Reading a modelled interface: a minibinder on an SCP domain

The target is an SCP domain-containing protein from Peronosporaceae, a family of oomycetes that includes many plant pathogens. The binder is a 68-residue minibinder. Every structure and every binding effect described here is computed; nothing has been measured at the bench.

Target sequence: MAQANQNAAALLARVNKERAAHGLKPVCSNKKLQAAAERHVKDQSKTDYISDTGTDDSNPETRVTDAGYKWQSVSEAIDAGNANADAVVDWWMRNEARETILGKYTMAGSAYAYNPNTYSKHTWVQVFATGSSEACDA
Starting design: MNLDNVIFELHPEKGKYYAYVKELNGVEPLVSAEISEKQYKKFLKRQIKGRGKKTHKKLAEDLVELVQ

Backbone model:
Amino acid sequence: MAQANQNAAALLARVNKERAAHGLKPVCSNKKLQAAAERHVKDQSKTDYISDTGTDDSNPETRVTDAGYKWQSVSEAIDAGNANADAVVDWWMRNEARETILGKYTMAGSAYAYNPNTYSKHTWVQVFATGSSEACDA
Amino acid sequence: MNLDNVIFELHPEKGKYYAYVKELNGVEPLVSAEISEKQYKKFLKRQIKGRGKKTHKKLAEDLVELVQ
């Protein structure tokens, strides 16, 4: 299994552990949300910038829409520099992304990229959404 | 404050705009601030045009100056 898939899975598992500790239901994975997260993690990793606004002026909602996910709510958490998912979620719980991690969402997409030619090297994106016509992956 | 090895991050959240500075492998903010949309767009342009360690450091220094 590719390292990126392993890190994306670890990110989801750690977020769901955090959600369980706060009495929340887990978010399930969704392929469309994963595609949106992968698009943005690759964009950030290419130029080593860390923002929810893409270099093409996209934002989390437009990326999720472009991936074909019919959303009612969307949020996104991003990070760079940390090499493992536990550190990433520890960081998110200490900033305003905490509201996203503990938010009222049913589904997520998780992505990681490694670029040895950048300062940060490690880039992470997790997209959260709720969409009543959408479904968890099998 | 030592800003030699930091990550500068921009986060819009629920209609507000935030900027953070953390150590490269860190889990705690060195600086955190809510900023205006105008400031966010200015930081974003510089972040997209800049690359690597020098850009992160310069943006972090400017954020520190802004919030003093």

In the starting model, the binder lays two strands and two helices against the target. Strand 1 runs beside the target's Ile50 to Asp52 loop, where binder Leu10 pairs backbone to backbone with Ile50. Strand 2 brings Tyr20 and Lys22 to target Trp91, and Lys22 also forms a salt bridge with Asp79. In the loop that follows, binder Glu28 pairs with target Arg94. Helix 1 covers the target's Tyr49 to Thr55 stretch, and helix 2 reaches Tyr119. Two spots look awkward: binder Glu9 sits near target Asp79, and binder Glu13 near target Glu99, acid facing acid.

Each candidate below is compared with the parent, the best design so far.

Candidate 1. The swaps are leucine 24 to phenylalanine and valine 27 to isoleucine, both in the loop after strand 2. Leu24 rests on target Tyr119; Val27 touches Ala87 and Asp90. Is the pair affinity-enhancing, affinity-reducing or affinity-neutral?
Result: Affinity-reducing, by prediction, and the parent stays. Phe24 spreads over Gly81, Tyr119 and Ser120, but Ile27 keeps only Asp90, and Glu9 loses its packing against Trp91. Extra bulk in this loop may disturb its neighbors, though the pair can't be separated.

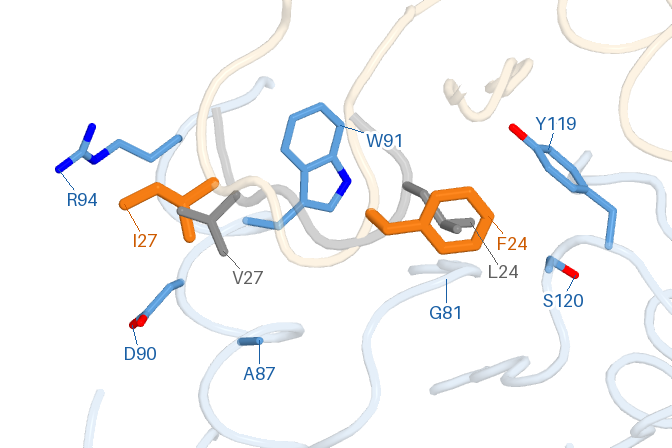
Leucine 24 to phenylalanine and valine 27 to isoleucine near target Asp90, Tyr119 and Ser120; old side chains are gray, new ones orange and target residues blue. Each close-up shows one of several predicted models, with close polar atoms joined by dashes; the text follows the consensus of the predictions, so the two can differ.

Candidate 2. The swaps are glutamate 9 to tryptophan and histidine 56 to methionine. Glu9 contacts target Ile50 and Trp91, close to acidic Asp79. His56 hydrogen-bonds to the backbone of Asp48 and lies on Tyr119. Is it correct to say this variant outperforms the parent?
Result: Incorrect; predicted performance is about on par, and the parent stays. Trp9 covers Ile50, Asp79 and Trp91, while Met56 touches Ile50 and Tyr119. New surface contact may be offsetting the lost hydrogen bonds.

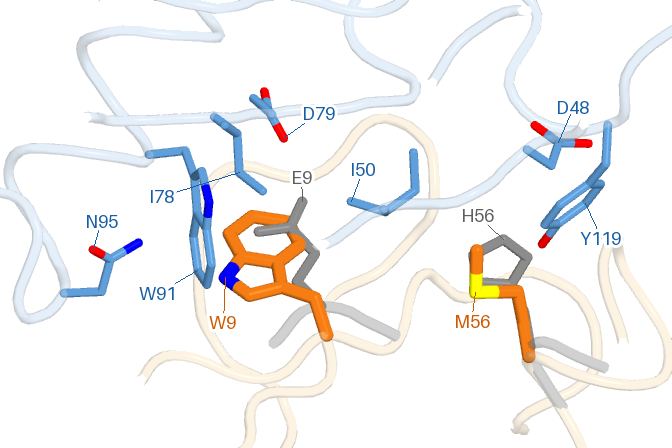
Glutamate 9 to tryptophan and histidine 56 to methionine near target Asp48, Ile50, Trp91 and Tyr119.

Candidate 3. The swaps are glutamine 47 to tyrosine and isoleucine 48 to valine, neighbors on helix 1. Gln47 touches target Tyr49 and Ile50 and hydrogen-bonds to Ile50's backbone; Ile48 sits against Tyr49 and Thr55. What is the expected binding outcome?
Result: Probably much diminished binding, so the parent stays. Tyr47 holds only Ile50, without the hydrogen bond, and Val48 meets Ser120 instead of its old partners. Helix 1 seems to lose its grip on the Tyr49 loop, though which swap matters more is unclear.

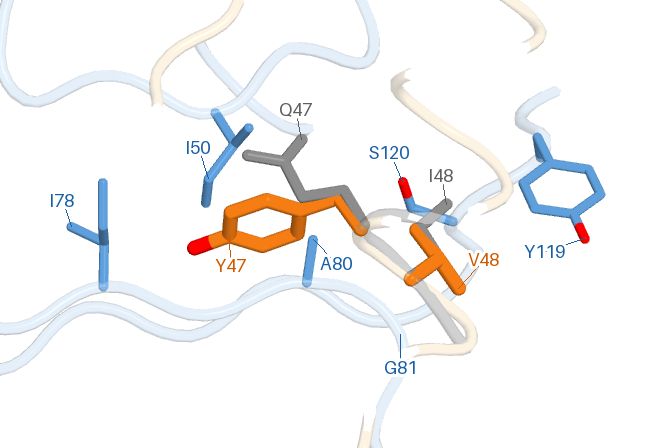
Glutamine 47 to tyrosine and isoleucine 48 to valine near target Ile50, Gly81 and Tyr119, with the old binder laid onto the new pose.

Candidate 4. The swaps are aspartate 4 to valine and histidine 11 to glutamine. Asp4 only grazes target Tyr119, and His11 only grazes Asp52 and Ile78. Does this variant bind less well than the parent?
Result: No, it is predicted to bind better, and it becomes the new parent with both swaps. Val4 still just brushes Tyr119, while Gln11 now lies near Ile78, Asn95 and Ala97. Contacts this light don't explain the gain, and neither swap can claim it alone.

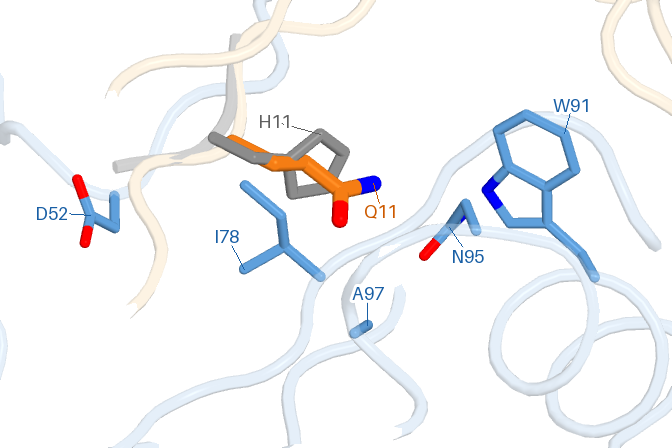
Histidine 11 to glutamine near target Asp52, Ile78, Asn95 and Ala97.

Candidate 5. The swaps are isoleucine 48 to proline and histidine 56 to asparagine. Ile48 rests on target Tyr49 and Thr55; His56 bonds to Asp48's backbone and covers Tyr119. Is this variant worth pursuing for binding?
Result: No, it is predicted to bind much worse, and the parent stays. The model can't place this binder reliably, so there are no new contacts to read. Proline tends to disrupt helices, and position 48 is in one, which is a likely but unproven cause.

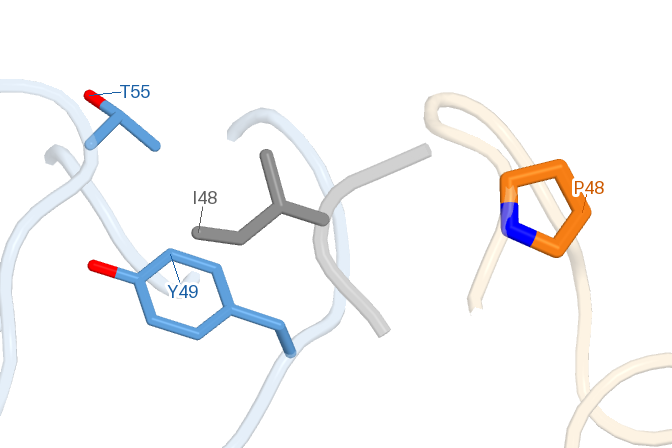
Isoleucine 48 to proline near target Tyr49 and Thr55, with the variant laid onto the earlier design's pose.

Candidate 6. The single swap is glutamate 9 to glutamine. Glu9 contacts target Ile50 and Trp91, hydrogen-bonds to Trp91 and sits near Asp79. What does the swap do to binding?
Result: It is predicted to leave binding about unchanged, and the parent stays. Gln9 keeps Ile50 and the Trp91 hydrogen bond and adds one to Ile78's backbone. Removing the charge beside Asp79 might help, but Ile7 and Leu10 each lose a contact with a target serine.

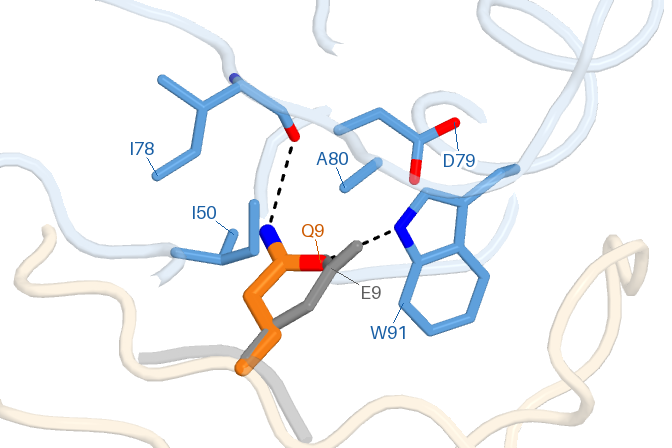
Glutamate 9 to glutamine near target Ile50, Ile78, Asp79 and Trp91.

Candidate 7. The single swap is glutamine 11 to serine. Gln11 lies lightly near target Ile78, Asn95 and Ala97. Is it affinity-enhancing, affinity-reducing or affinity-neutral?
Result: Affinity-reducing, by prediction, and the parent stays. Ser11 leaves those three residues and merely skims Asp52, while Glu9 loses its packing on Trp91. Serine is probably too short to do glutamine's job here.

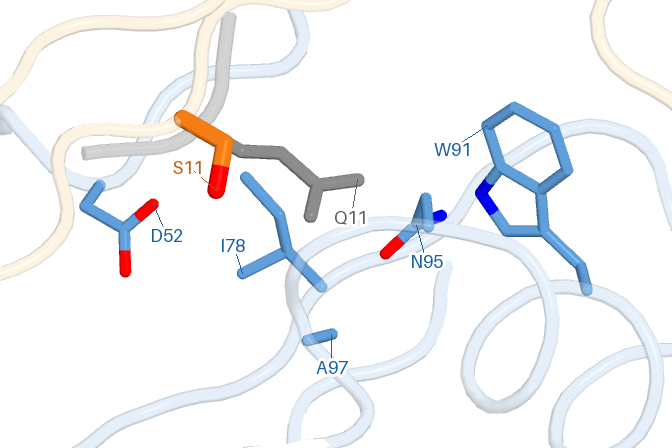
Glutamine 11 to serine near target Asp52, Ile78, Asn95 and Ala97.

Candidate 8. The swaps are tyrosine 18 to phenylalanine and leucine 44 to methionine. Tyr18 lies against target Glu96; Leu44 touches Tyr49 and Thr53. Is it correct to say this variant outperforms the parent?
Result: Incorrect; predicted performance is about on par, and the parent stays. Phe18 keeps Glu96, and Met44 keeps Thr53 but drops Tyr49. The new side chains resemble the old in size, which fits the small effect.

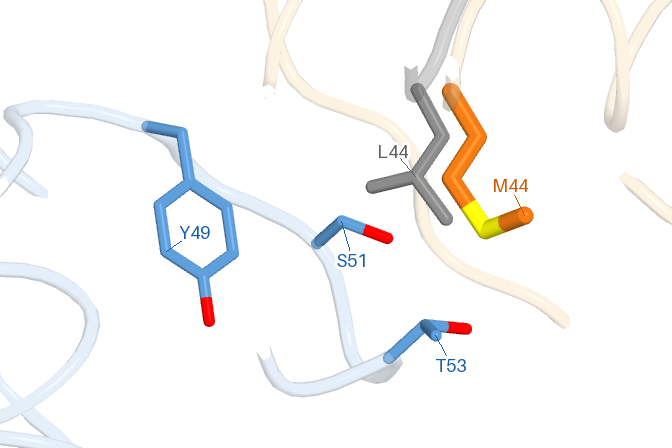
Leucine 44 to methionine near target Tyr49, Ser51 and Thr53.

Candidate 9. The single swap is leucine 44 to alanine, on helix 1. Leu44 touches target Tyr49 and Thr53. What is the expected binding outcome?
Result: Probably much improved binding, and this becomes the new parent. Ala44 itself only skims Ser51, and Tyr40 loses hydrogen bonds to Ser51 and Thr53. Elsewhere, Gln11 gains a hydrogen bond to Ile78's backbone, Glu13 reaches Glu99 and Val27 reaches Trp91. A smaller side chain may let the rest of the binder settle closer.

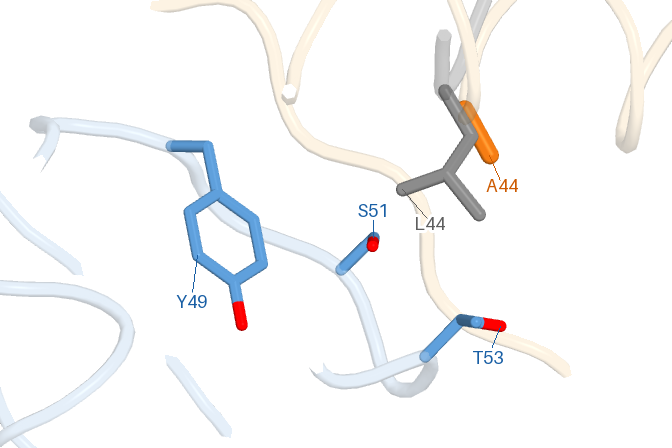
Leucine 44 to alanine near target Tyr49, Ser51 and Thr53.

Candidate 10. The swaps are valine 21 to arginine and valine 27 to isoleucine. Val21 has no steady target contact; Val27 touches target Ala87, Asp90 and Trp91. Does this variant bind less well than the parent?
Result: Yes, much less well by prediction, and the parent stays. The model gives no dependable placement, so the contacts can't explain the drop. Arginine brings charge and length where valine had neither, but its share of the blame is unknown.

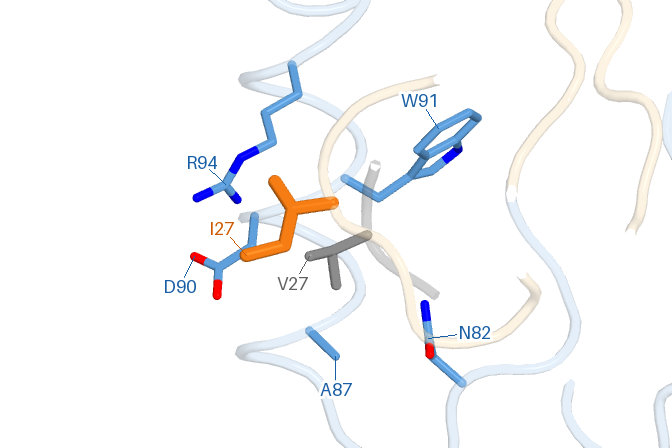
Valine 27 to isoleucine near target Ala87, Asp90 and Trp91, with the variant laid onto the earlier design's pose.

Candidate 11. The single swap is glutamine 47 to histidine. Gln47 touches target Tyr49 and Ile50 and hydrogen-bonds to Ile50's backbone. Is this variant worth pursuing for binding?
Result: No, it is predicted to bind much worse, and the parent stays. The binder shifts on the target, His47 only grazes Ile50, and both Val6 and Ile7 let go of Tyr119. The lost hydrogen bond probably contributes.

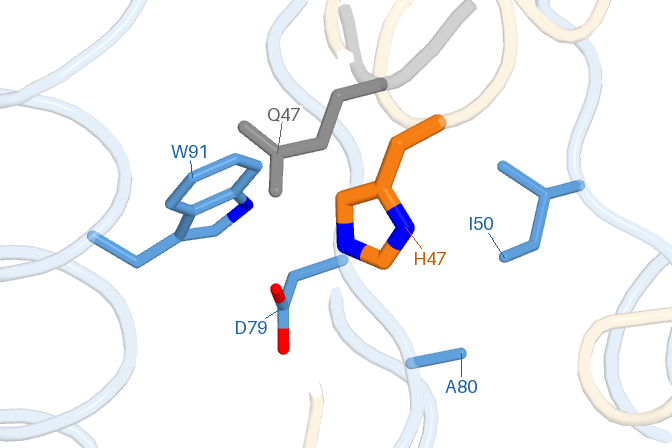
Glutamine 47 to histidine near target Ile50, Asp79 and Trp91, with the old binder laid onto the new pose.

Candidate 12. The swaps are glutamate 28 to methionine and glutamine 47 to aspartate. Glu28 forms a salt bridge with target Arg94; Gln47 holds Tyr49 and Ile50, including Ile50's backbone. What do they do to binding?
Result: They are predicted to impair it badly, and the parent stays. The binder shifts again, and neither new side chain keeps a steady target contact. Uncharged methionine can't form a salt bridge with Arg94, but the two losses can't be weighed separately.

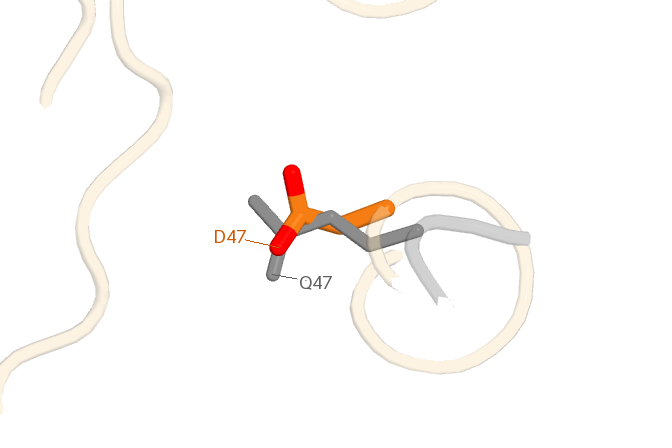
Glutamine 47 to aspartate, with the old binder laid onto the new pose and no target residue close enough to be drawn.

Candidate 13. The swaps are glutamine 11 to phenylalanine and glutamate 13 to arginine. Gln11 hydrogen-bonds to the backbone of target Ile78. Glu13 bonds to Thr100 but crowds acidic Glu99. Are they affinity-enhancing, affinity-reducing or affinity-neutral?
Result: Strongly affinity-reducing, by prediction, and the parent stays. Phe11 covers Glu96 and Ala97, and Arg13 engages Glu99, yet Lys14 loses its salt bridge with Glu99. Phenylalanine's side chain can't replace glutamine's hydrogen bond, a likely part of the cost.

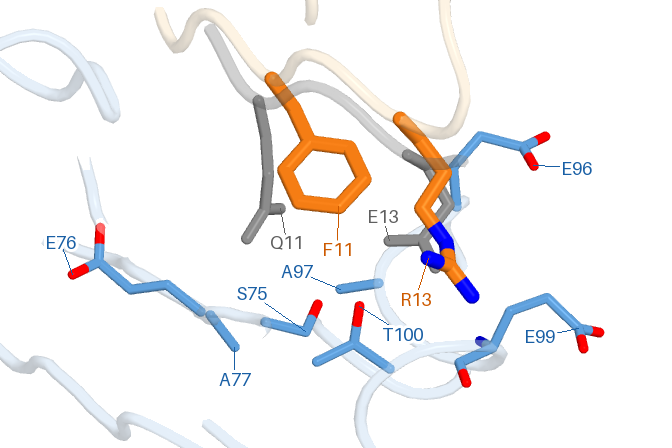
Glutamine 11 to phenylalanine and glutamate 13 to arginine near target Ile78's neighbors Glu76 and Ala77, and Glu96, Ala97 and Glu99.

Candidate 14. The single swap is glutamine 11 to asparagine. Gln11 hydrogen-bonds to the backbone of target Ile78. Is it correct to say this variant outperforms the parent?
Result: Incorrect; it is predicted to underperform by a wide margin, and the parent stays. No trustworthy placement emerges, so new contacts can't be read. Asparagine has the same amide group on a shorter side chain, so reach may be what is missing.

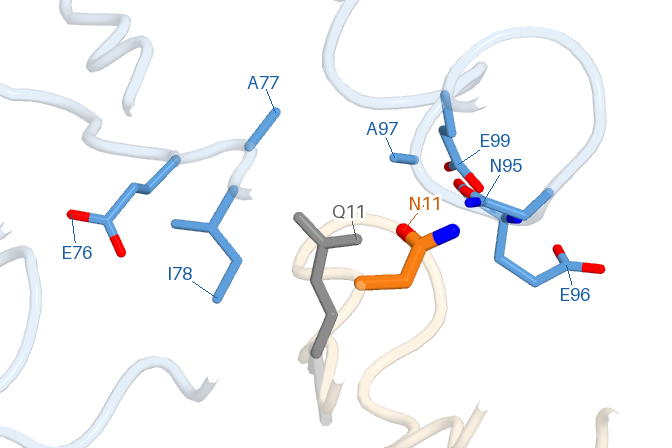
Glutamine 11 to asparagine near target Ala77, Ile78 and Ala97, with the variant laid onto the earlier design's pose.

Candidate 15. The swaps are proline 12 to asparagine and tyrosine 40 to phenylalanine. Pro12 rests on target Asp52, and Tyr40 both touches and hydrogen-bonds to Asp52. What is the expected binding outcome?
Result: Probably diminished binding, and the parent stays. Asn12 gains a backbone hydrogen bond to Asp52, but Phe40 only skims Ser51 and Thr53. Phenylalanine lacks tyrosine's hydroxyl, so it can't restore the lost side-chain bond, a plausible reason for the decline.

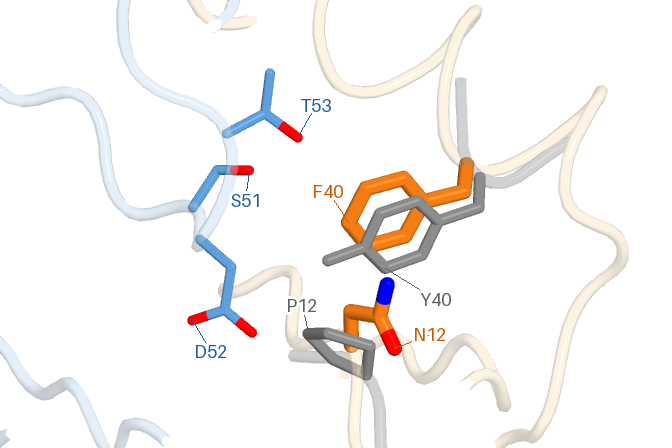
Proline 12 to asparagine and tyrosine 40 to phenylalanine near target Ser51, Asp52 and Thr53.

Candidate 16. The swaps are glutamate 13 to phenylalanine and glutamine 47 to histidine. Glu13 bonds to target Thr100 beside acidic Glu99; Gln47 touches Tyr49 and Ile50 and bonds to Ile50's backbone. Does this variant bind less well than the parent?
Result: No, it is predicted to bind better, and it becomes the new parent with both swaps. Phe13 lies on Glu96 and Ala97, and His47 keeps all of Gln47's contacts. Gln11 also gains a hydrogen bond to Glu76's backbone. Since His47 alone did badly in this same parent, Phe13 appears to make the difference, perhaps by removing the acid beside Glu99.

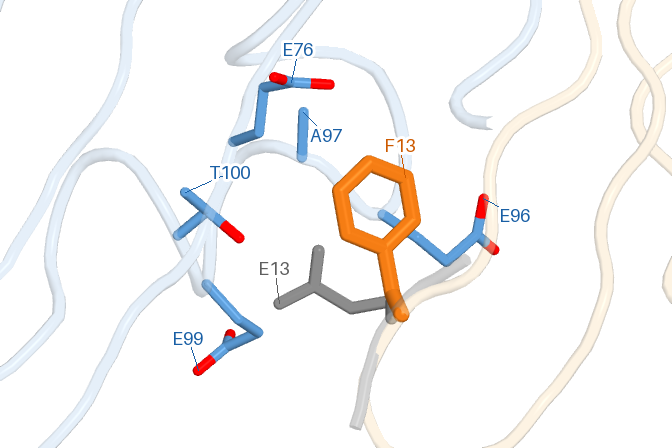
Glutamate 13 to phenylalanine near target Glu96, Ala97, Glu99 and Thr100.

Candidate 17. The swaps are valine 6 to methionine and proline 29 to phenylalanine. Val6 makes a backbone hydrogen bond to target Tyr119; Pro29 lies on Trp91. Is this variant worth pursuing for binding?
Result: No, it is predicted to bind worse, and the parent stays. Both new residues keep their predecessors' contacts, and the one listed loss is Ile7's touch on Gly81. That explains little of the drop.

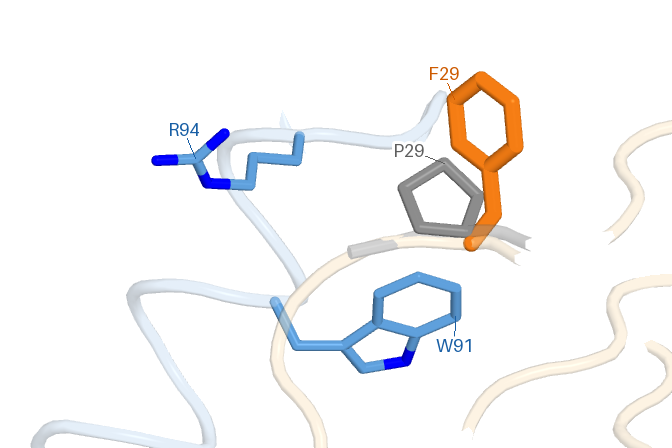
Proline 29 to phenylalanine near target Trp91 and Arg94.

Candidate 18. The swaps are glutamate 9 to glutamine and isoleucine 48 to leucine. Glu9 now touches target Ile50, Asp79 and Trp91, with hydrogen bonds to Trp91 and Ala80's backbone; Ile48 rests on Tyr49. What do they do to binding?
Result: They are predicted to impair it badly, and the parent stays. Leu48 covers Tyr49 and Thr55, but Gln9 keeps only Ile50 and adds Ile78, losing both hydrogen bonds. That loss may matter, though glutamine 9 alone was neutral in an earlier parent.

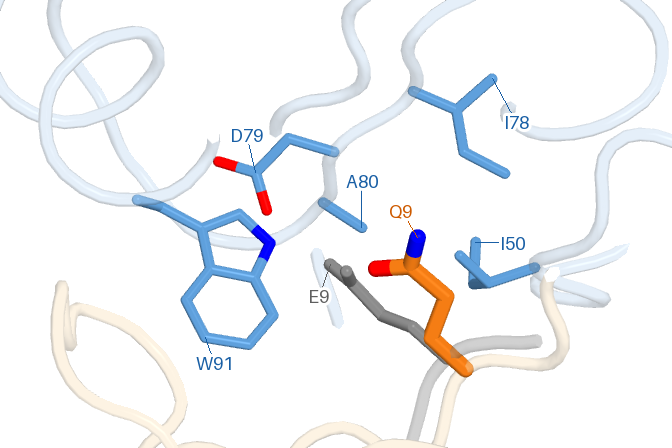
Glutamate 9 to glutamine near target Ile50, Asp79, Ala80 and Trp91.

The best design overall is therefore candidate 16. It carries valine 4, glutamine 11, phenylalanine 13, alanine 44 and histidine 47, and is predicted to bind far better than the start.

Final design: MNLVNVIFELQPFKGKYYAYVKELNGVEPLVSAEISEKQYKKFAKRHIKGRGKKTHKKLAEDLVELVQ

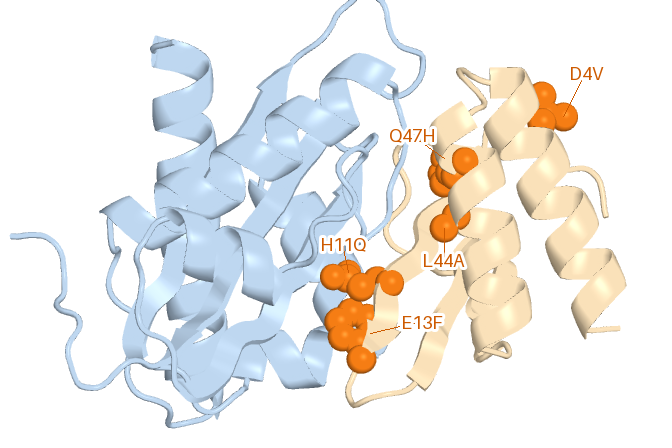
The whole final complex, with the target pale blue, the binder pale orange and the side chains that differ from the start as orange spheres.

What does this target want from a binder? The predictions favor a small residue at position 44, where alanine helps greatly and methionine, tested beside another swap, gains nothing. At position 11 they favor glutamine, long and polar enough to reach the backbone of target Glu76 and Ile78. Serine and asparagine both fall short, and phenylalanine fails alongside arginine 13.

Position 13 faces acidic Glu99, and phenylalanine does well there beside histidine 47, though it was never tried alone. Position 47 needs a polar side chain that holds Ile50's backbone: glutamine does, and histidine does once phenylalanine 13 is present. Tyrosine and aspartate came in losing pairs.

Isoleucine is the safest choice at 48, since valine, proline and leucine all appear in much weaker variants, though never alone. Valine 27 is also best kept, as isoleucine sits in two losing pairs. Glutamate 9 tolerates change in some settings, but not reliably. It also seems prudent to keep tyrosine 40's hydroxyl near Asp52 and glutamate 28's charge opposite Arg94, although both were tested only in pairs. Lysine 22, paired with Asp79, was never varied, so its value is inferred from its contacts alone.